Researcher: The target is an Inhibitor I9 domain-containing protein from Aspergillus.

Target sequence: MKSLPTLFLGCLSLSFANPIVVTYPKDTPPSVLENAMKSVIDAGGRITHRFQLINGFSADAPESAVQQISVQSAKYNPTIENDLPVSIQ

Starting nanobody: QVQLQESGGGLVQAGGSLRLSCAASGSISGFVFMDWDRQAPGKQRELVATILSKGLTGYADSVKGRFTISRDNAKNTVYLQMNSLKPEDTAVYYCNALRWTASGDKTEYWGQGTQVTVSS

This is the structural model for those sequences.
């Protein structure tokens, strides 16, 4: 029985949330945006800003939330920007 | 440290045009968004226009079709082109921006404002 492998390195990995911006076309139902924000919160991220004039939000989100938003929103043509510049103060 | 400075305000007749500028002391490519807000005397501040880092824009219903927000990353400047101005557009106009830091903090930056007065 080979039960050895073990990659415990994965168990000790730090998970980082990264800044993202998610936007949808203007005619997207409000529930799509709400579900996307919920996916971020459920994954342990946070909503940093909800845009008032654009159908979207910015967030600090783990990769798992980004993947879930992509899947659950696919037919609504979301734009997800997860390579935003981050500045150090 | 980034500072924002508005300019281009003034007195103009109804139906006229002005272009406001918001100059940043550093690169604007790192901002999540930049906004123009306005505040008329005795009124609450009102969001007028938004531009995101990749150029997507949004406008308040009261200014759609008359105002255009734009950005010039080489000059680190955001503009508000205001056409067909009305007396109800009279206000102090502010630019503001949000930057995300690597430490997880967000920082909001505000300018000092520029006065726009539209006469009958």
């Amino acid at each position: 029985m080979k039960s050895l492998p073990t990659l415990f390195l994965g168990c000790l990995s730090l998970s980082f949330a990264n800044p993202i911006v998610v936007t949808y076309p203007k005619d997207t139902p409000p529930s799509v945006l709400e579900n996307a924000m919920k996916s971020v919160i459920d994954a342990g991220g946070r909503i940093t800003h909800r845009f008032q004039l654009i159908n979207g939000f910015s967030a600090d989100a783990p990769e798992s939330a980004v993947q879930q938003i992509s899947v659950q929103s696919a037919k609504y043509n979301p734009t997800i920007e997860n390579d935003l510049p981050v500045s150090i103060q | 440290q980034v500072q924002l400075q508005e300019s281009g305000g003034g007195l103009v007749q109804a139906g006229g045009s002005l272009r406001l500028s918001c100059a940043a002391s550093g690169s604007i490519s790192g901002f999540v968004f930049m906004d123009w807000d306005r505040q008329a005397p005795g009124k609450q501040r009102e969001l007028v226009a938004t531009i995101l880092s990749k150029g997507l824009t949004g406008y308040a219903d009261s200014v759609k079709g008359r105002f255009t927000i734009s950005r010039d990353n080489a000059k680190n400047t955001v503009y508000l082109q205001m056409n067909s101005l009305k007396p109800e557009d009279t206000a102090v106009y502010y630019c503001n921006a949000l930057r995300w830091t690597a430490s997880g903090d967000k920082t909001e930056y505000w300018g000092q404002g520029t006065q726009v007065t539209v006469s009958s």

Modeller: All structures and binding outcomes here are computed predictions, not measurements.

Researcher: Numbering sequentially along each chain, what do p.Thr57Arg and p.Tyr59Leu do in the binder's CDR2?

Modeller: The variant ranks about level with the starting design, which remains the parent. Before and after, position 57 only grazes target Ile54, and position 59 target Leu53, so their chemistry probably matters little.

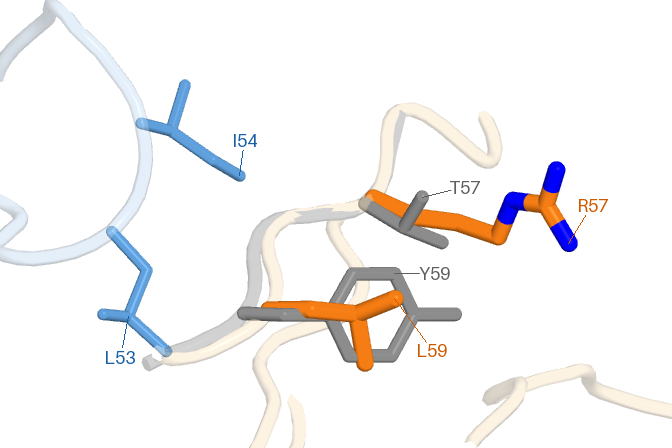
Mutations p.Thr57Arg and p.Tyr59Leu, with old side chains gray, new ones orange, and target Leu53 and Ile54 blue. These views use one predicted model apiece and draw its polar contacts as dashes; only those that persist from model to model count as bonds in the text.

Researcher: What about p.Thr50Ile in CDR2 with p.Thr107Asp in CDR3?

Modeller: Predicted binding is weaker, so the parent stays. Ile50 keeps threonine's contact with target Ile54 and adds Leu53, while binder Val32 meets target Phe51. Asp107 loses a faint contact with target Gln89. These mostly added contacts don't explain the decline.

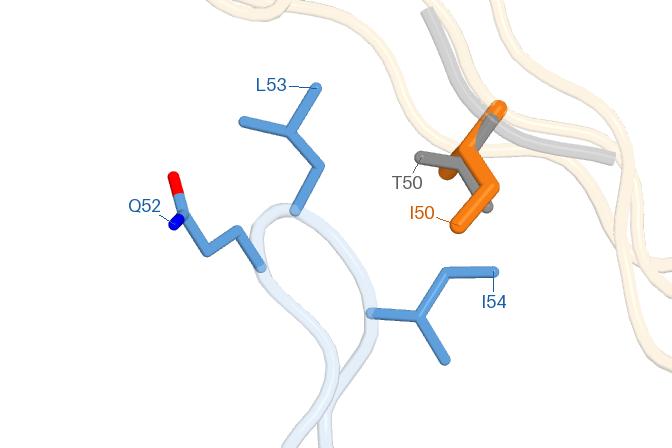
Mutation p.Thr50Ile beside target Gln52, Leu53 and Ile54.

Researcher: And p.Ser29Arg in CDR1 with p.Lys106Arg in CDR3?

Modeller: The ranking hardly moves, and neither is kept. Position 29 still skims target Pro85. Arg106 rests against target Thr48 but loses lysine's hydrogen bond to that residue's backbone. New contacts elsewhere, with target His49, Phe51 and Leu53, may compensate.

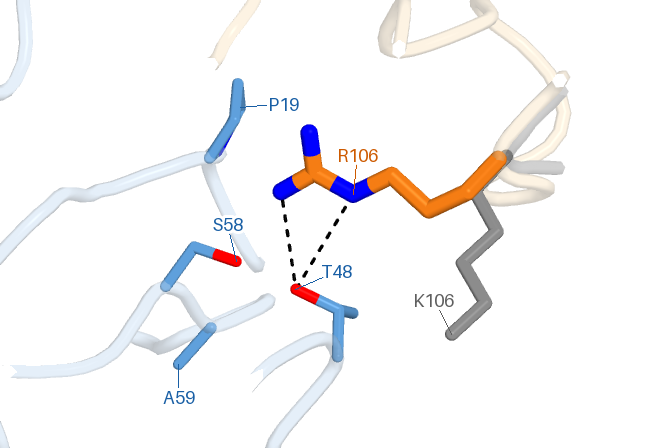
Mutation p.Lys106Arg with target Pro19, Thr48, Ser58 and Ala59.

Researcher: How do p.Phe33Lys in CDR1 and p.Trp100Leu in CDR3 fare?

Modeller: This variant scores above the parent and replaces it. Lys33 lies against target His49 and Phe51 as phenylalanine does, presumably using its hydrocarbon stem. Leu100 gives up tryptophan's contacts with target Pro19, Thr48, Asp60 and Val86 but keeps the backbone hydrogen bond with Ser87. Binder Leu98 now meets target His49, and binder Asp105 forms a salt bridge with target Arg46. Less bulk may let CDR3 settle differently, though neither mutation can be credited alone.

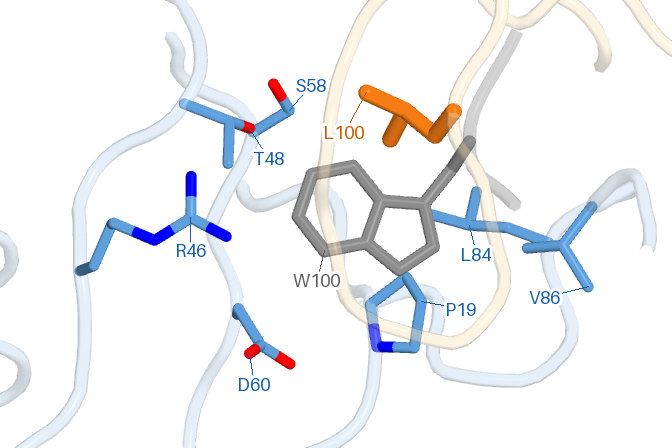
Mutation p.Trp100Leu amid target residues including Pro19, Thr48, Asp60 and Val86.

Researcher: From that parent, what comes of p.Leu100Met and p.Ala102Ile in CDR3?

Modeller: Predicted binding is much the same, so both are set aside. Met100 reaches target Pro19 and Thr48, and Ile102 reaches target Val86. Both retain their backbone hydrogen bonds with target Ser87, which may matter more than extra hydrophobic contact.

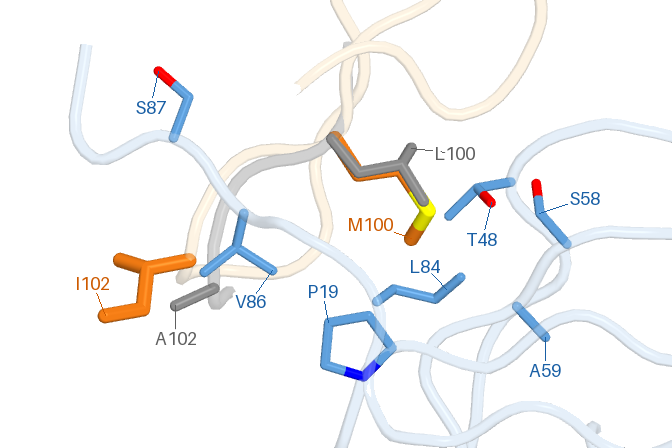
Mutations p.Leu100Met and p.Ala102Ile near target Pro19, Thr48, Val86 and Ser87.

Researcher: What about p.Leu56Trp in CDR2 with p.Leu98Gln in CDR3?

Modeller: The variant ranks far lower and is dropped. In the parent, Leu56 sits against target Thr23 and Ile54, and Leu98 against target His49. The variant has no reliable placement, so its contacts are unknown. Crowding by tryptophan or glutamine's polarity could be responsible.

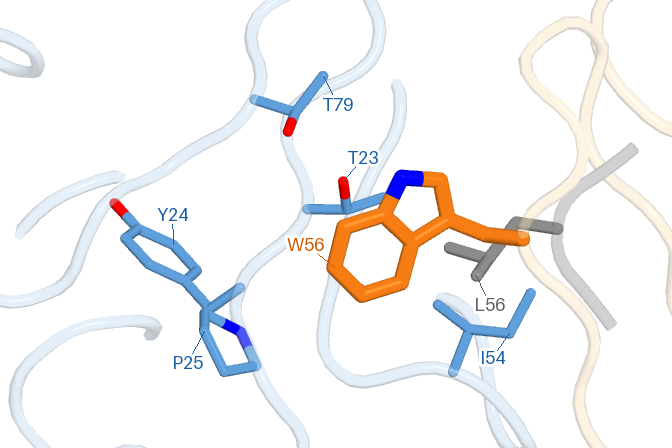
Mutation p.Leu56Trp with target residues including Thr23, Ile54 and Thr79.

Researcher: And p.Ser29Thr with the CDR3 mutation p.Ser103Arg?

Modeller: They score about even with the parent, which stays. Position 29 remains at the fringe of target Pro85. Position 103 exchanges a backbone hydrogen bond to target Arg46 for contact with Gln89, possibly an even trade.

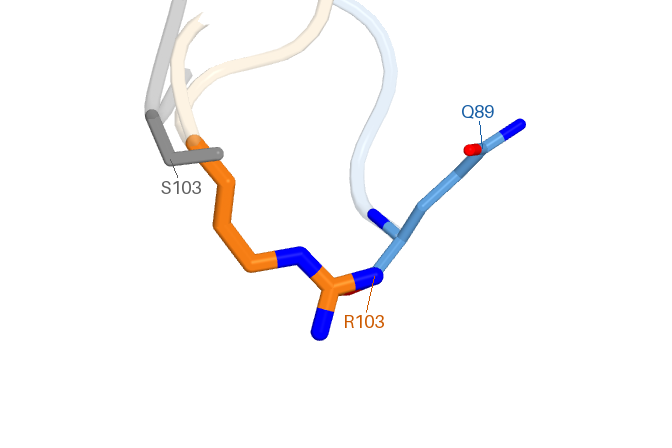
Mutation p.Ser103Arg beside target Gln89.

Researcher: What happens with p.Gly58Asp in CDR2 and p.Thr101Asn in CDR3?

Modeller: Predicted binding is far weaker, and both are discarded. The parent's Gly58 brushes target Leu53 and Ile54, while its Thr101 lightly meets target Pro19, Val86, Ser87 and Gln89. The variant cannot be placed with confidence. A charge beside two hydrophobic residues is a plausible cause, but Asn101 may contribute.

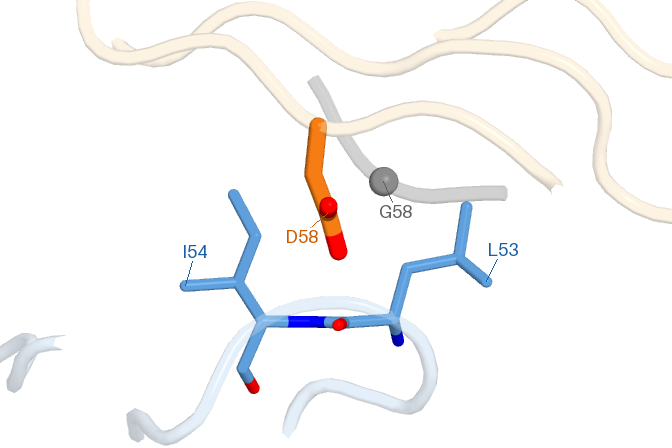
Mutation p.Gly58Asp beside target Leu53 and Ile54.

Researcher: How about p.Ala102Thr with p.Lys106Pro?

Modeller: That pair ranks higher and gives the new parent. Thr102 keeps the backbone bond with target Ser87 and adds contact with Val86. Pro106 stays against target Thr48, without lysine's hydrogen bonds to Thr48 and His49. Binder Lys54 also loses a salt bridge with target Asp83. Threonine's added contact, or proline stiffening the loop, may outweigh those losses.

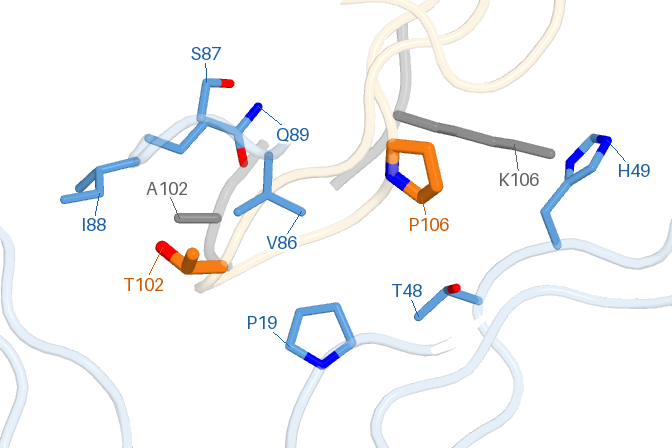
Mutations p.Ala102Thr and p.Lys106Pro near target Thr48, His49, Val86 and Ser87.

Researcher: What do p.Thr57Met and p.Gly58Trp do?

Modeller: They score far below the parent and are not kept. The parent's Thr57 and Gly58 lie just within reach of target Ile54, with Gly58 also near target Leu53. No dependable complex emerges for the variant. Since an earlier variant tolerates Arg57, lack of room for Trp58 seems the likelier cause.

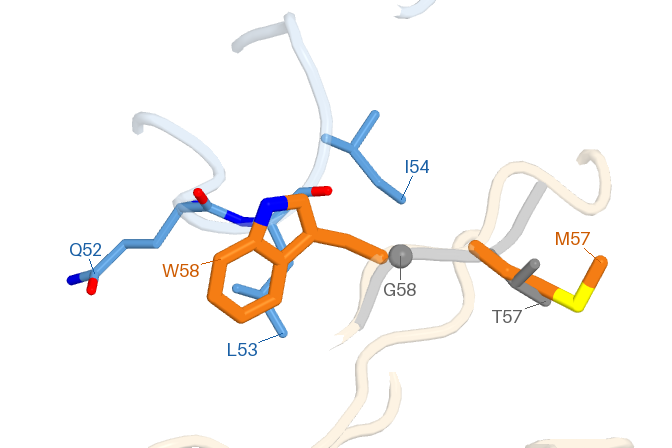
Mutations p.Gly58Trp and p.Thr57Met overlaid on the parent's pose, with target Gln52, Leu53 and Ile54.

Researcher: And p.Thr50Ser with p.Gly104Thr in CDR3?

Modeller: Predicted binding is essentially unchanged, so the parent stands. Lacking threonine's methyl group, Ser50 has looser contact with target Leu53 and Ile54. Thr104 preserves glycine's hydrogen bond to target Arg46, a backbone interaction that needs no particular side chain.

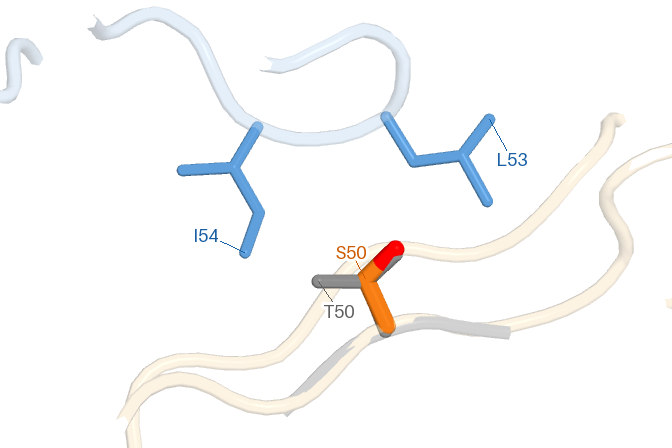
Mutation p.Thr50Ser beside target Leu53 and Ile54.

Researcher: What about p.Val32Leu in CDR1 with p.Thr101Arg?

Modeller: Predicted binding is stronger, and both carry forward. Val32 only grazes target Val21 and Leu84, whereas the longer Leu32 settles against target Phe51. Arg101 trades threonine's firmer contact with target Gln89 for light ones with Arg46, Val86, Ser87 and Gln89. Binder Ser53 also gains contact with target Pro85. Leucine against an aromatic ring is a reasonable explanation, though its effect isn't isolated.

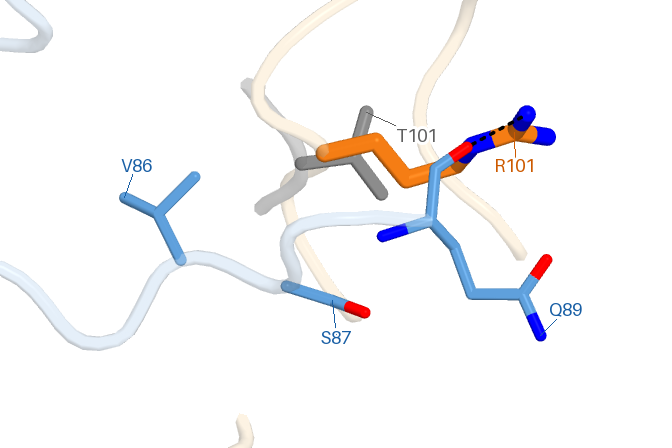
Mutation p.Thr101Arg near target Val86, Ser87 and Gln89.

Researcher: How do p.Lys33Leu and p.Leu100Thr compare with that parent?

Modeller: They rank lower and are dropped. Leu33 keeps target Phe51 but loses His49. Thr100 hydrogen-bonds to target Asp83, giving up the Val86 contact and the backbone bond with Ser87. Binder Ser53, Arg99 and Thr102 lose contacts along target Pro85 to Ser87, although binder Leu32 gains target Ser58. CDR3 appears to shift against the target's C-terminal stretch.

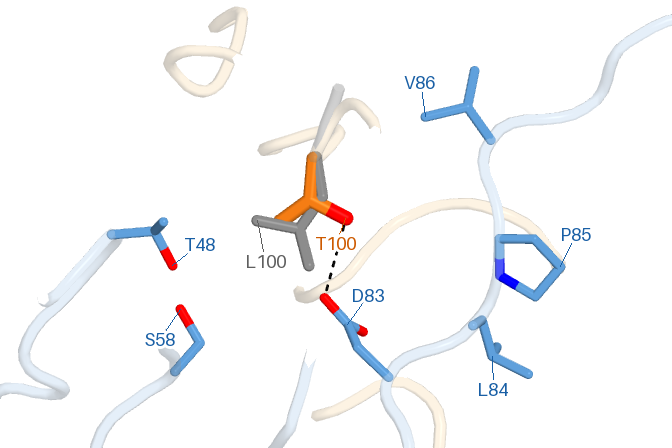
Mutation p.Leu100Thr with target residues including Asp83, Pro85 and Val86.

Researcher: What if p.Leu56Trp comes with p.Gly58Val?

Modeller: The variant scores far below the parent, which stays. Trp56 keeps target Thr23 but exchanges Ile54 for Thr79, while Val58 presses against target Leu53 and Ile54. Binder Thr50 loses target Leu53, and binder Leu52 loses target Phe51. The added bulk may wedge CDR2 away from this hydrophobic patch.

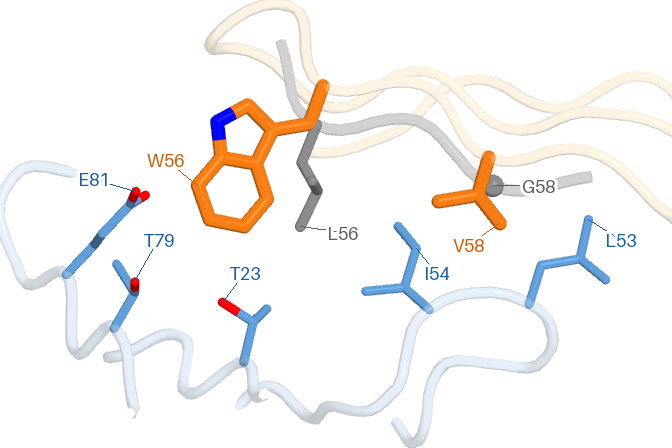
Mutations p.Leu56Trp and p.Gly58Val near target Thr23, Leu53, Ile54 and Thr79.

Researcher: And p.Ser29Thr with p.Tyr59His?

Modeller: They rank alongside the parent and aren't adopted. Positions 29 and 59 keep only glancing contacts with target Pro85 and Leu53, respectively, which fits a peripheral role.

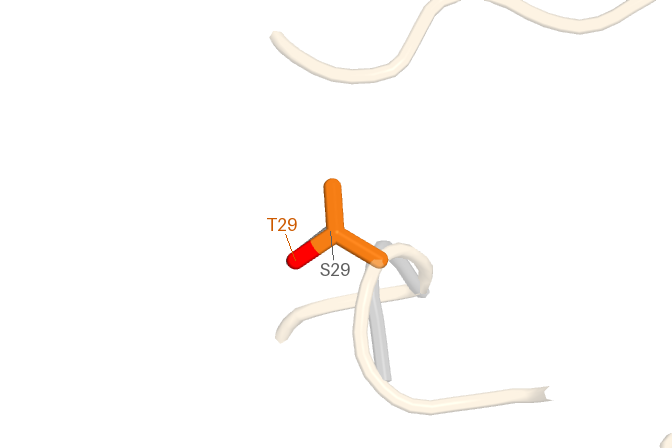
Mutation p.Ser29Thr, with no target residue near enough to draw.

Researcher: What comes of p.Leu52Met and p.Tyr59Ser in CDR2?

Modeller: Predicted binding is weaker, so neither is kept. Met52 meets target Phe51 and Ile54 just as leucine does, and position 59 still skims target Leu53. The contacts offer no explanation. Leucine's branched shape may fit better, but a cost from Ser59 can't be excluded.

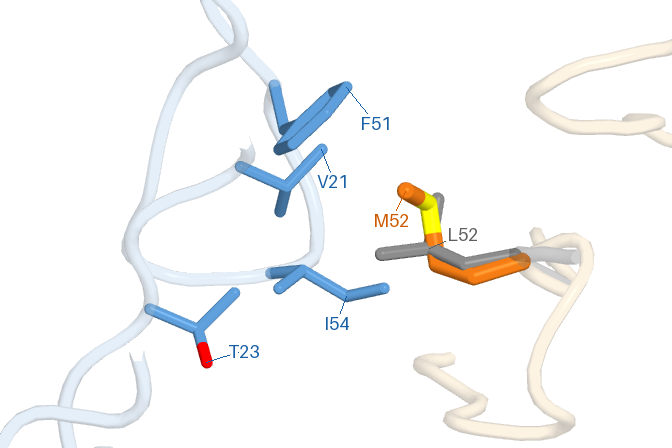
Mutation p.Leu52Met with target Val21, Thr23, Phe51 and Ile54.

Researcher: How about p.Gly30Ser in CDR1 with p.Arg101Gln?

Modeller: The variant scores about the same, leaving the parent in place. Position 30 stays marginal to target Pro85, and Gln101 replaces arginine's light contacts with a closer one to target Gln89. A positive charge at 101 therefore seems dispensable.

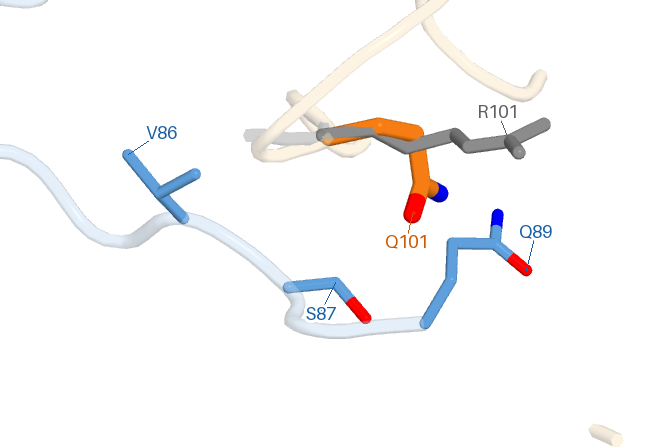
Mutation p.Arg101Gln near target Val86, Ser87 and Gln89.

Researcher: What do p.Leu52Ser and p.Leu98Thr do?

Modeller: They rank far lower and are discarded. In the parent, Leu52 covers target Phe51 and Ile54, and Leu98 target His49. The variant's position on the target is too uncertain to read contacts. Shorter, polar side chains probably cover these surfaces poorly, though the two effects can't be separated.

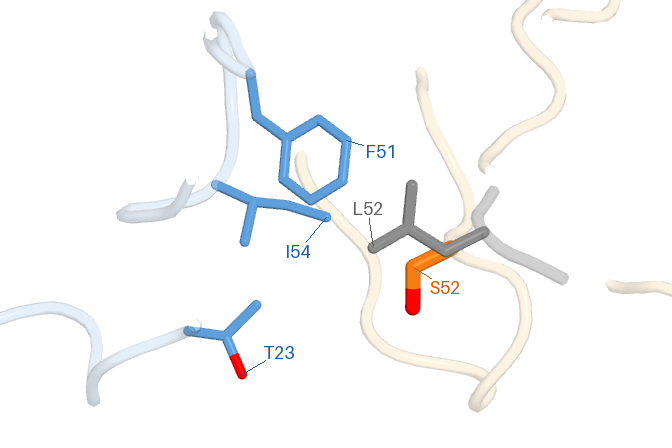
Mutation p.Leu52Ser beside target Thr23, Phe51 and Ile54.

Researcher: And p.Ser29Asn with p.Gly30Tyr?

Modeller: Predicted binding holds steady, and the parent stays. Both positions still only brush target Pro85, suggesting that this edge has room even for tyrosine but offers it little.

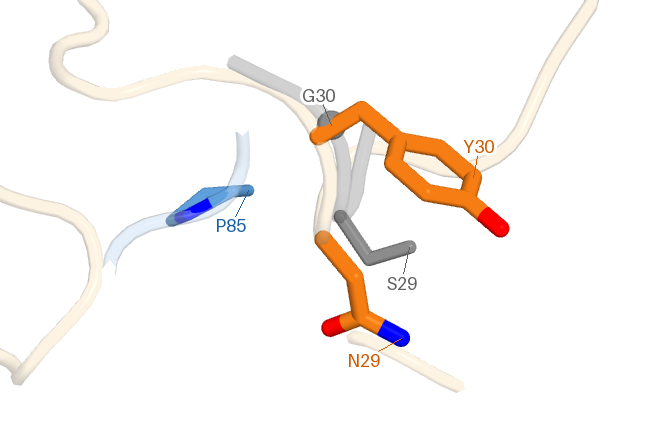
Mutations p.Ser29Asn and p.Gly30Tyr near target Pro85.

Researcher: Which design is best overall?

Modeller: The one carrying p.Val32Leu, p.Phe33Lys, p.Trp100Leu, p.Thr101Arg, p.Ala102Thr and p.Lys106Pro. It ranks far higher than the start, with a confidently predicted interface.

Its sequence: QVQLQESGGGLVQAGGSLRLSCAASGSISGFLKMDWDRQAPGKQRELVATILSKGLTGYADSVKGRFTISRDNAKNTVYLQMNSLKPEDTAVYYCNALRLRTSGDPTEYWGQGTQVTVSS

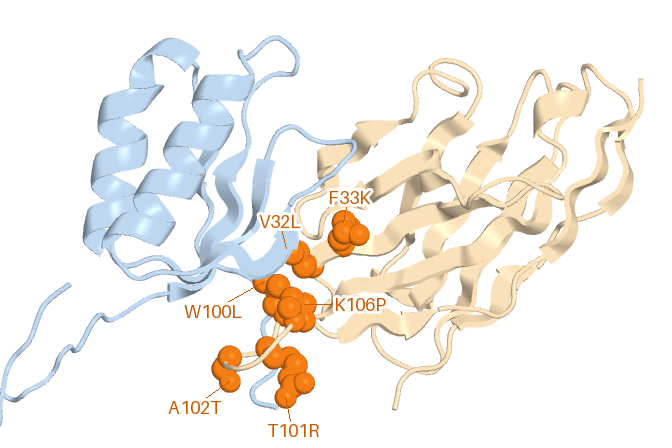
The whole final complex, with the target pale blue, the binder pale orange and side chains that differ from the start as orange spheres.

Researcher: What does this target want from a binder?

Modeller: The predictions favor medium-sized hydrophobic side chains over the target's His49 to Ile54 stretch: leucines at binder positions 32, 52, 56 and 98, plus the unvaried framework Leu47. Binder Lys33 spans target His49 and Phe51, while small threonine or serine suits position 50.

They also favor backbone hydrogen bonds from CDR3, with positions 100 and 102 pairing with target Ser87, and 104 with target Arg46. Leucine or methionine fits at 100, and Thr102 and Pro106 are favored together, against target Val86 and Thr48. Binder positions 29 and 30 tolerate change without evident gain.

Because mutations come in pairs, the cautions are inferences. The predictions favor keeping binder Gly58, since every variant replacing it ranks far lower. They disfavor tryptophan at 56, polar replacements at 52 and 98, and changes that break the pairing with target Ser87. Extra contacts alone don't reliably strengthen predicted binding.